# A helical minibinder against the response regulator ArlR

The starting design was a 64-residue minibinder whose three helices lay against a patch of helix, strand and loop on ArlR, a bacterial response regulator.

Target sequence: MKKILLIEDERNLHKVLNDYLQGEEIEIISAFDGEEGIKKAKELKPDVVILDLVLPKIQGMDVLRELKKDEVTKHIPIIIFTNLHDFNAIQESVECGVNCYLLKSDYKIEDLLKRVKQVIK

Starting binder sequence: SPVAALAKRMMEVNKDVSPSIMIPILEKELEKVIKAGDNSKKAKMKKRLLRRLIKKFKEKKAQQ

Backbone model:
């Protein structure tokens, strides 16, 4: 069973991804803020993290830095899926070693999941 | 060069972002850096990176 950690404050995205993955050998682990996301990444060791950079409590860029610094989580592939159209966020994400940077305005959920499946094999 | 290496990684990580969305992001940042008037080595390298990326995404757009 492959595990996707989705760190995203909008609950509708979690519902849509669960519906899309119904019947597949893939589980969605939900985190609705950055603090919860970091905790679950360390405890549950997902196969991939989908991270929105715009989050309550702990900002998504700080979540990214923490996950890539920590020995338990630094090797987990990270896909950024966000509405943040900011060059500095993009550049820093690349420098941290994320696998993909995807813009919600440019991508449908189905395309996101195709990319996720490519990353987790 | 460090700029070329970073540009290559940025092209790969952002390969699925359409040029029509990425080019304005890059041009807006280049404009900000130019207006700041910072002549430091760091600012010069950032401008080089941005110009290289804009060129690469414009070439990608022209091929579509």
């Amino acid at each position: 069973m492959k595990k996707i950690l989705l760190i995203e404050d909008e609950r509708n995205l979690h519902k849509v991804l669960n519906d899309y993955l119904q019947g597949e050998e893939i589980e969605i682990i939900s985190a609705f803020d950055g603090e919860e996301g970091i905790k679950k990444a360390k405890e549950l060791k997902p196969d991939v993290v989908i991270l929105d950079l715009v989050l309550p409590k702990i900002q998504g860029m700080d979540v990214l830095r923490e996950l890539k610094k920590d020995e338990v989580t630094k090797h987990i592939p990270i896909i950024i899926f966000t509405n943040l159209h900011d060059f500095n966020a993009i550049q820093e994400s690349v420098e941290c070693g994320v696998n993909c940077y995807l813009l919600k305005s440019d991508y449908k959920i189905e395309d996101l999941l195709k990319r996720v499946k490519q990353v987790i094999k | 060069s460090p700029v070329a290496a970073l540009a290559k990684r940025m092209m790969e990580v952002n390969k699925d972002v359409s040029p029509s969305i990425m080019i304005p992001i890059l041009e807006k940042e280049l404009e900000k850096v130019i207006k700041a008037g910072d002549n430091s080595k760091k600012a010069k390298m950032k401008k080089r990176l941005l110009r290289r990326l804009i060129k690469k995404f414009k070439e990608k757009k022209a091929q579509q």

The structures and binding effects described here were all model predictions, and experiments might show otherwise.

Much of the binder gathered around target Phe87, which was met by Met10 from the first helix, Ile25, Leu26 and Glu29 from the second, and Lys46, Leu50 and Leu53 from the third. Nearby, binder Met22 rested on target Ile90, and binder Lys46 hydrogen-bonded to target Asn88.

Binder Val13 lay against target Val94, Cys100 and Tyr101, sharing a main-chain hydrogen bond with the last. In the binder loop that followed, Asp16 formed a salt bridge with target Arg115, and Ser18 made a backbone hydrogen bond to target Asp106. Each new design was made from the best one so far, called the incumbent.

## The helical face around target Phe87

Met10Thr/Ser18Tyr/Leu53Val was predicted to weaken binding to ArlR greatly. Binder Met10 had spanned target Phe87, Ile90, Gln91 and Val94, while Ser18 had bonded to target Asp106 and Leu53 had touched Phe87. The variant could not be placed reliably. Shortening two nonpolar side chains while adding a bulky ring to the loop may have spoiled the fit, but no single edit could be blamed.

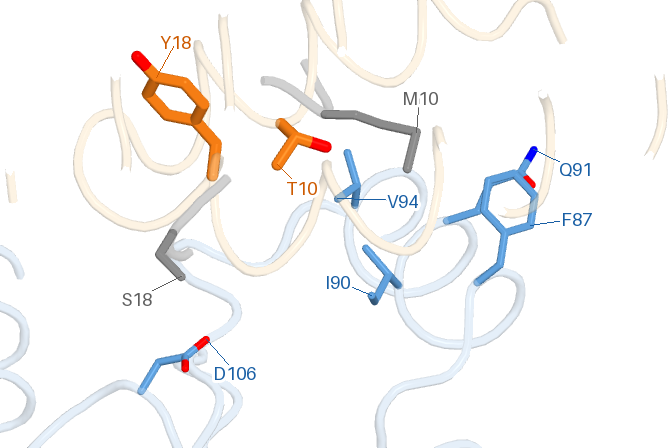
Met10Thr and Ser18Tyr near target Phe87, Ile90, Gln91, Val94 and Asp106, with old side chains gray, new ones orange and target residues blue. Here and below, any dashes link polar atoms that lie close in one sampled model; only those that persist from model to model count as bonds in the text.

When Ile21Leu/Ile25Leu/Leu53Asp was introduced, the computed verdict for binding was severe impairment. Binder Ile21 had rested on target Asp106, and Ile25 on target His85 and Phe87. No dependable arrangement emerged for their replacements. A carboxylate in place of binder Leu53, beside the Phe87 ring, was a plausible liability, although its effect was not separated from the others.

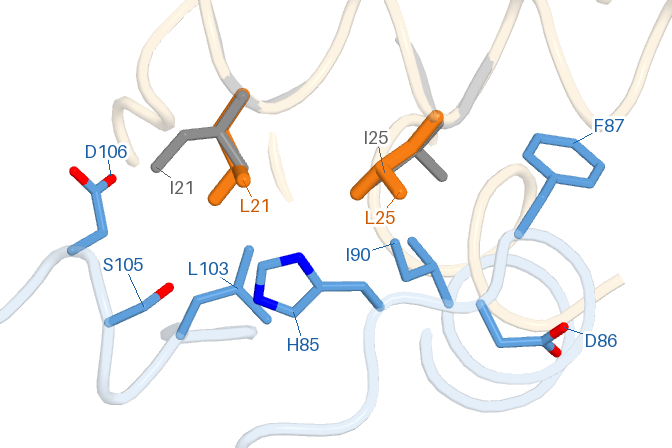
Ile21Leu and Ile25Leu, laid onto the earlier design's pose, near target His85, Phe87, Ile90 and Asp106.

The Leu6Phe/Met10Leu/Glu29Leu variant was modelled as binding far less tightly than the incumbent. Binder Leu6 had only grazed target Gln91, Val94 and Glu95, whereas Met10 and Glu29 had both met target Phe87. All three replacements were hydrophobic, but the variant's position was too uncertain for contacts to explain the loss.

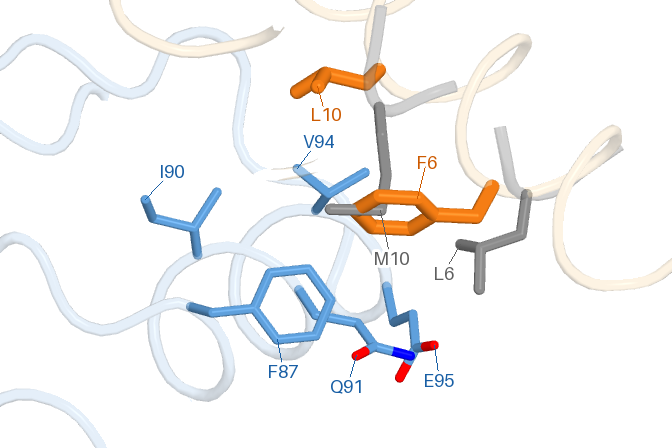
Met10Leu and Leu6Phe beside target Phe87, Ile90, Gln91, Val94 and Glu95.

The predicted outcome of Met10Gln for engagement of the target was a large loss. Glutamine kept the contact with target Val94 but gave up Phe87, Ile90 and Gln91, and a new contact between binder Arg9 and Val94 did not compensate. A polar amide probably suited this largely nonpolar surface poorly, since burying one costs hydrogen bonds to water.

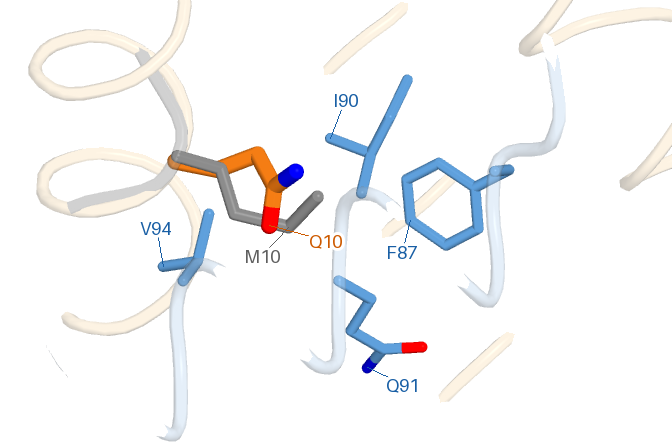
Met10Gln with target Phe87, Ile90, Gln91 and Val94.

Glu29Tyr weakened the computed binding. Like the glutamate, the tyrosine lay against target Phe87, and it also touched and hydrogen-bonded to target Asn88. These added contacts left the decline unexplained, and showed that a busier interface need not be a better one.

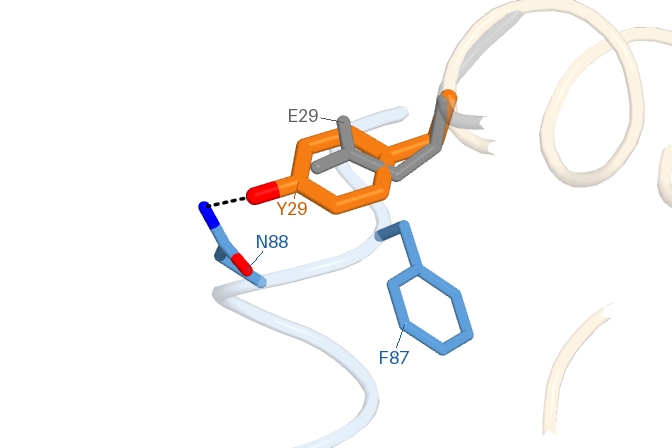
Glu29Tyr beside target Phe87 and Asn88.

## Along the target helix from Ile90 to Glu95

With Leu6Gln introduced, the verdict for predicted binding was essentially no change. The glutamine hydrogen-bonded to target Glu95, which leucine had merely brushed. Target Ile90 gained binder Ile25 as a neighbour and lost Met10, while binder Leu53 drew away from target Phe87. This peripheral site appeared to tolerate a polar group, but the edit was not kept.

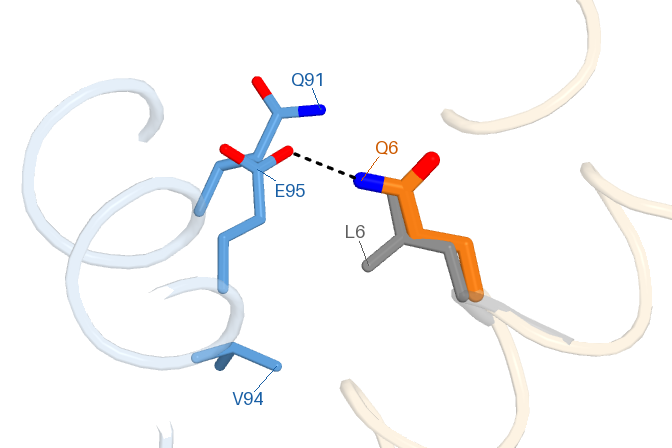
Leu6Gln near target Gln91, Val94 and Glu95.

The complex with the Met10Leu variant was expected to be less tight than that with the incumbent. Leucine still reached target Phe87, Ile90 and Val94, though not Gln91. Binder Arg9 gained contact with Val94 and a hydrogen bond to the backbone of target Val98, while binder Glu29 approached the like charge of target Asp86. As leucine preserved the nonpolar character of the site, its shape may have been the difficulty.

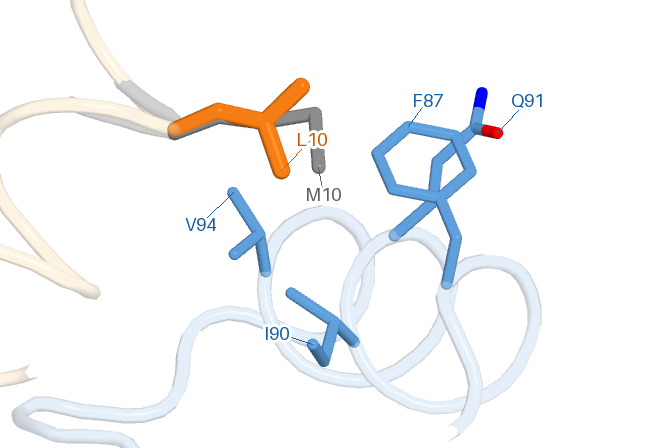
Met10Leu against target Phe87, Ile90, Gln91 and Val94.

For Met10Val, the modelled outcome for engagement was little change, and the starting design remained the incumbent. Valine reached only target Val94. Binder Leu49 joined the group around target Phe87, and binder Glu29 hydrogen-bonded to target Asn88 while nearing Asp86. Glutamine had kept the same direct contact and fared far worse, which suggested that polarity and shape mattered more here than reach.

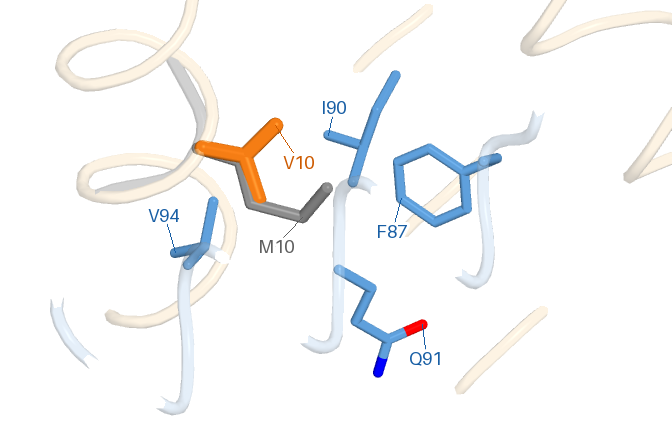
Met10Val with target Phe87, Ile90, Gln91 and Val94.

Met22Ile was predicted to loosen the binder's hold on ArlR. Methionine had rested on target Ile90, whereas isoleucine found no lasting partner on the target, and binder Leu53 lost touch with target Phe87. The shorter, branched side chain perhaps could not follow the path taken by flexible methionine.

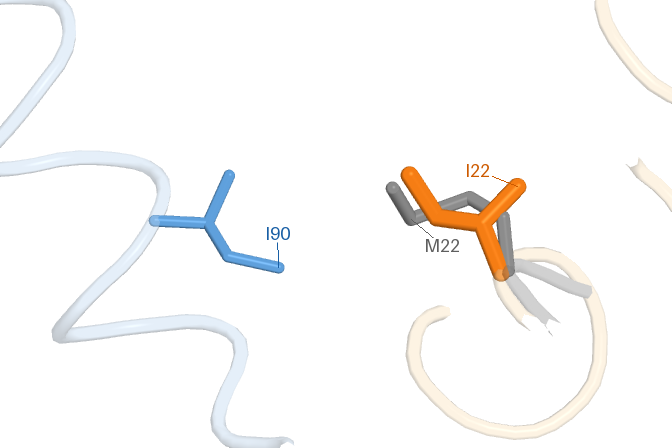
Met22Ile near target Ile90.

## The binder's second and third helices

On introducing Lys44Arg, the computed verdict was that binding stayed about the same. Neither side chain engaged the target steadily, and the exchange preserved a positive charge on the third helix. The contact between binder Leu53 and target Phe87 lapsed without evident cost. The edit was not carried forward.

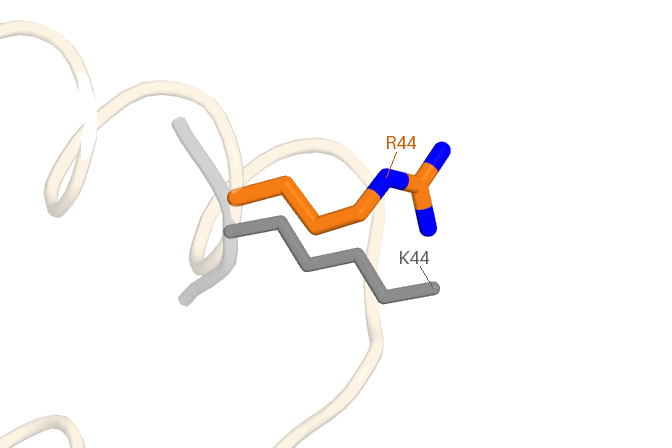
Lys44Arg, with no target residue close enough to be drawn.

The Leu26Phe variant was predicted to bind more tightly than the incumbent, and took its place. Phenylalanine met target Phe87 as leucine had, while target Ile90 exchanged its contact with binder Met22 for one with Ile25. A larger, flat side chain may have filled the space beside Phe87 more fully, with the added benefit of one aromatic ring meeting another.

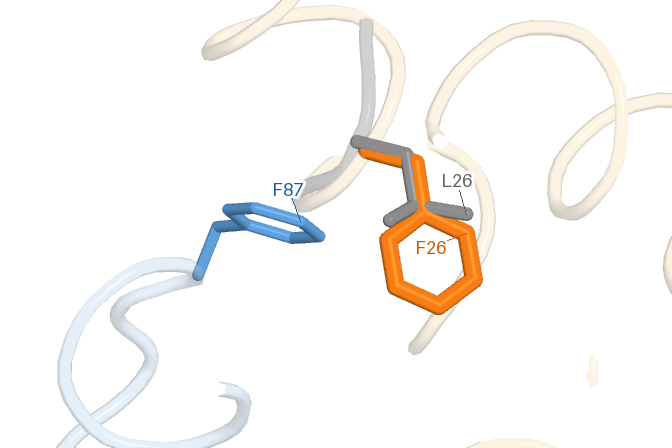
Leu26Phe beside target Phe87.

## The binder's first helix and its surroundings

The outcome of Met10Val for predicted engagement, now alongside binder Phe26, was again no appreciable change. Valine retained target Val94 and relinquished Phe87, Ile90 and Gln91, and binder Glu29 once more came near target Asp86. A small side chain branched at its beta carbon was thus tolerated in both settings, but methionine stayed in the incumbent.

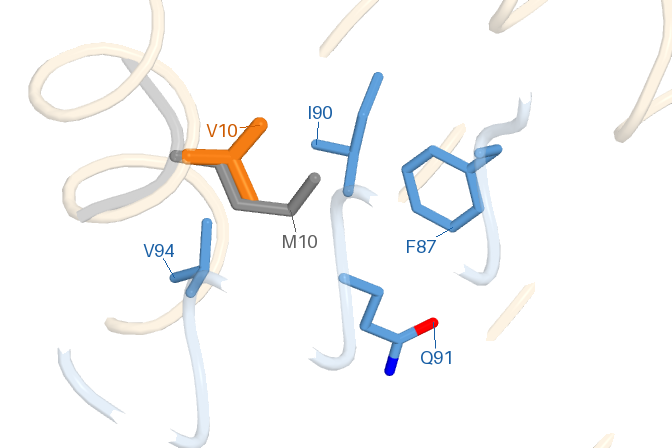
Met10Val shown with target Phe87, Ile90, Gln91 and Val94.

Asn14Thr strengthened the modelled binding and was carried forward with Leu26Phe. Asparagine had lightly brushed target Ile90, Val94 and Tyr101, and threonine skimmed only Ile90 and Tyr101, so direct contacts did not account for the gain. Binder Glu29 acquired a hydrogen bond to target Asn88, but that bond had appeared earlier without net benefit. Threonine may instead have helped to settle the end of the first helix.

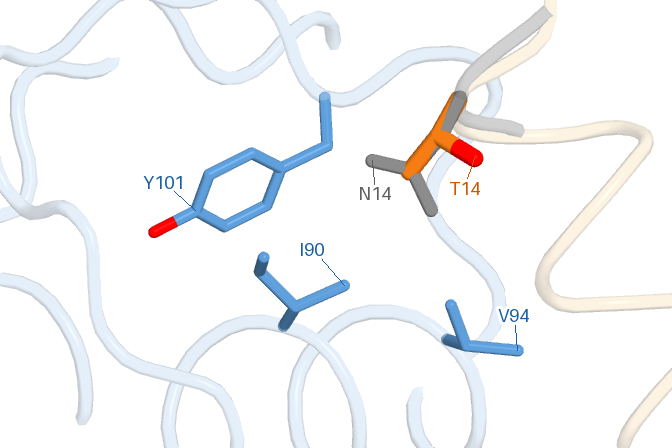
Asn14Thr near target Ile90, Val94 and Tyr101.

When Leu6Met was added, the verdict for expected binding was no real change, and the incumbent stood. Leucine had by now come to rest on target Gln91, whereas methionine lay against Glu95. Binder Arg9 touched target Val94 and hydrogen-bonded to its backbone, and binder Val17 met target Leu103, but binder Leu49 and Leu53 both left Phe87. The gains and losses may have cancelled.

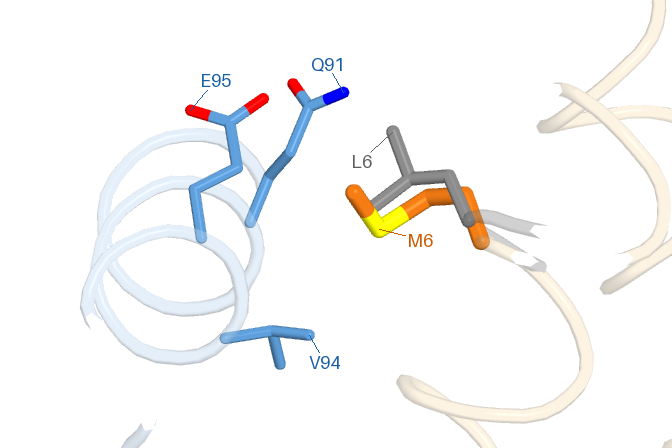
Leu6Met beside target Gln91, Val94 and Glu95.

The complex with the Met10Ile/Pro24Gly/Met45Arg variant was computed to be tighter than that with the incumbent, and all three edits were kept. Isoleucine held target Phe87 and Val94 while releasing Ile90 and Gln91, and binder Arg9 gained a hydrogen bond to the Val94 backbone. Binder positions 24 and 45 had no persistent target contact before or after. Isoleucine offered valine's branching with more reach, but removing a helical proline or adding a charge could also have acted through the binder's own fold, so the credit belonged to the set.

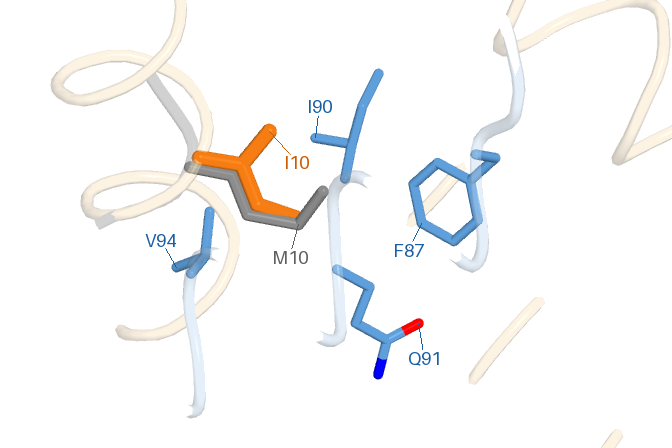
Met10Ile against target Phe87, Ile90, Gln91 and Val94.

The predicted effect of Arg9Lys on engagement was negligible, and arginine was retained. Lysine still lay against target Val94 but made no hydrogen bond to its backbone. That bond therefore seemed dispensable, at least with another long, positively charged side chain in place.

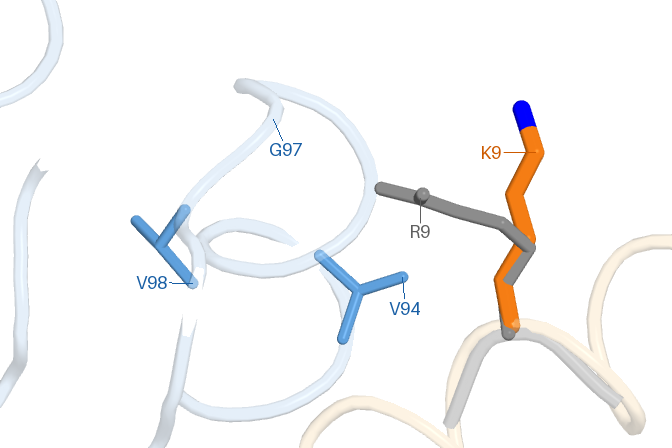
Arg9Lys near target Val94, Gly97 and Val98.

Ile10Val/Lys15Trp/Lys46Val sharply weakened predicted binding. Binder Ile10 had touched target Phe87 and Val94, Lys15 had sat near the like charge of target Arg115, and Lys46 had lain along Phe87 while bonding to target Asn88. The variant had no trustworthy placement. Because valine had been tolerated at position 10 in earlier designs, suspicion fell more on the bulky tryptophan or the loss of Lys46, though neither was tested alone.

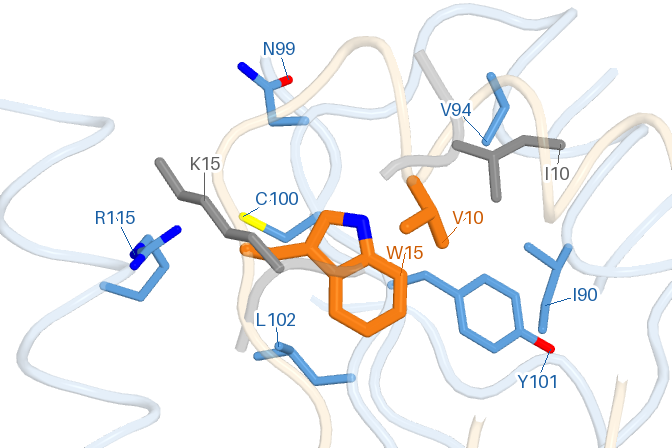
Lys15Trp and Ile10Val, laid onto the earlier design's pose, near target Ile90, Val94, Tyr101, Leu102 and Arg115.

## The interface as a whole

The best design carried Met10Ile/Asn14Thr/Pro24Gly/Leu26Phe/Met45Arg. It was predicted to bind far better than the starting design, and its interface was modelled with confidence.

Final binder sequence: SPVAALAKRIMEVTKDVSPSIMIGIFEKELEKVIKAGDNSKKAKRKKRLLRRLIKKFKEKKAQQ

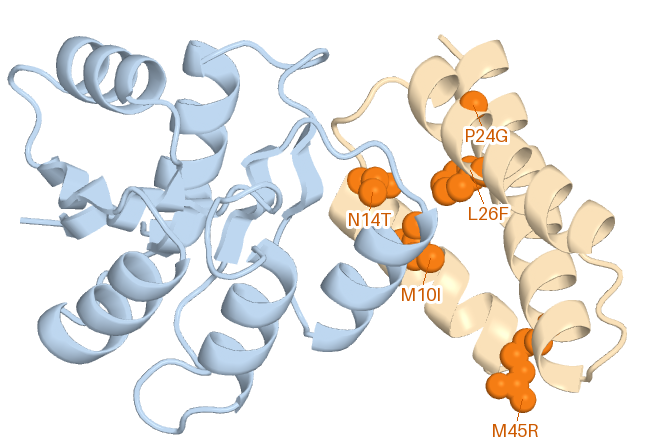
The whole final complex, with the target pale blue, the binder pale orange and the side chains that differ from the start as orange spheres.

The predictions favored a largely nonpolar enclosure for target Phe87, built from binder Ile10, Ile25, Phe26, Leu49, Leu50 and Leu53 and flanked by Glu29 and Lys46. The gains traceable to single edits came from an aromatic ring at binder position 26 and threonine at 14. Position 10 accepted methionine, valine or, in company with other edits, isoleucine. The best design also retained the main-chain pairing of binder Val13 with target Tyr101, and the polar links from binder Asp16, Ser18 and Lys46 to target Arg115, Asp106 and Asn88, respectively. Binder positions 6, 9 and 44 tolerated the single edits tried.

The predictions disfavored glutamine or leucine at binder position 10, isoleucine at 22 and tyrosine at 29. Combinations that shortened or charged binder Leu53, or replaced Lys46, also fared badly, though their causes remained unresolved. Overall, the modelled target preferred nonpolar side chains of suitable shape around Phe87 and Val94, with the surrounding polar links left intact.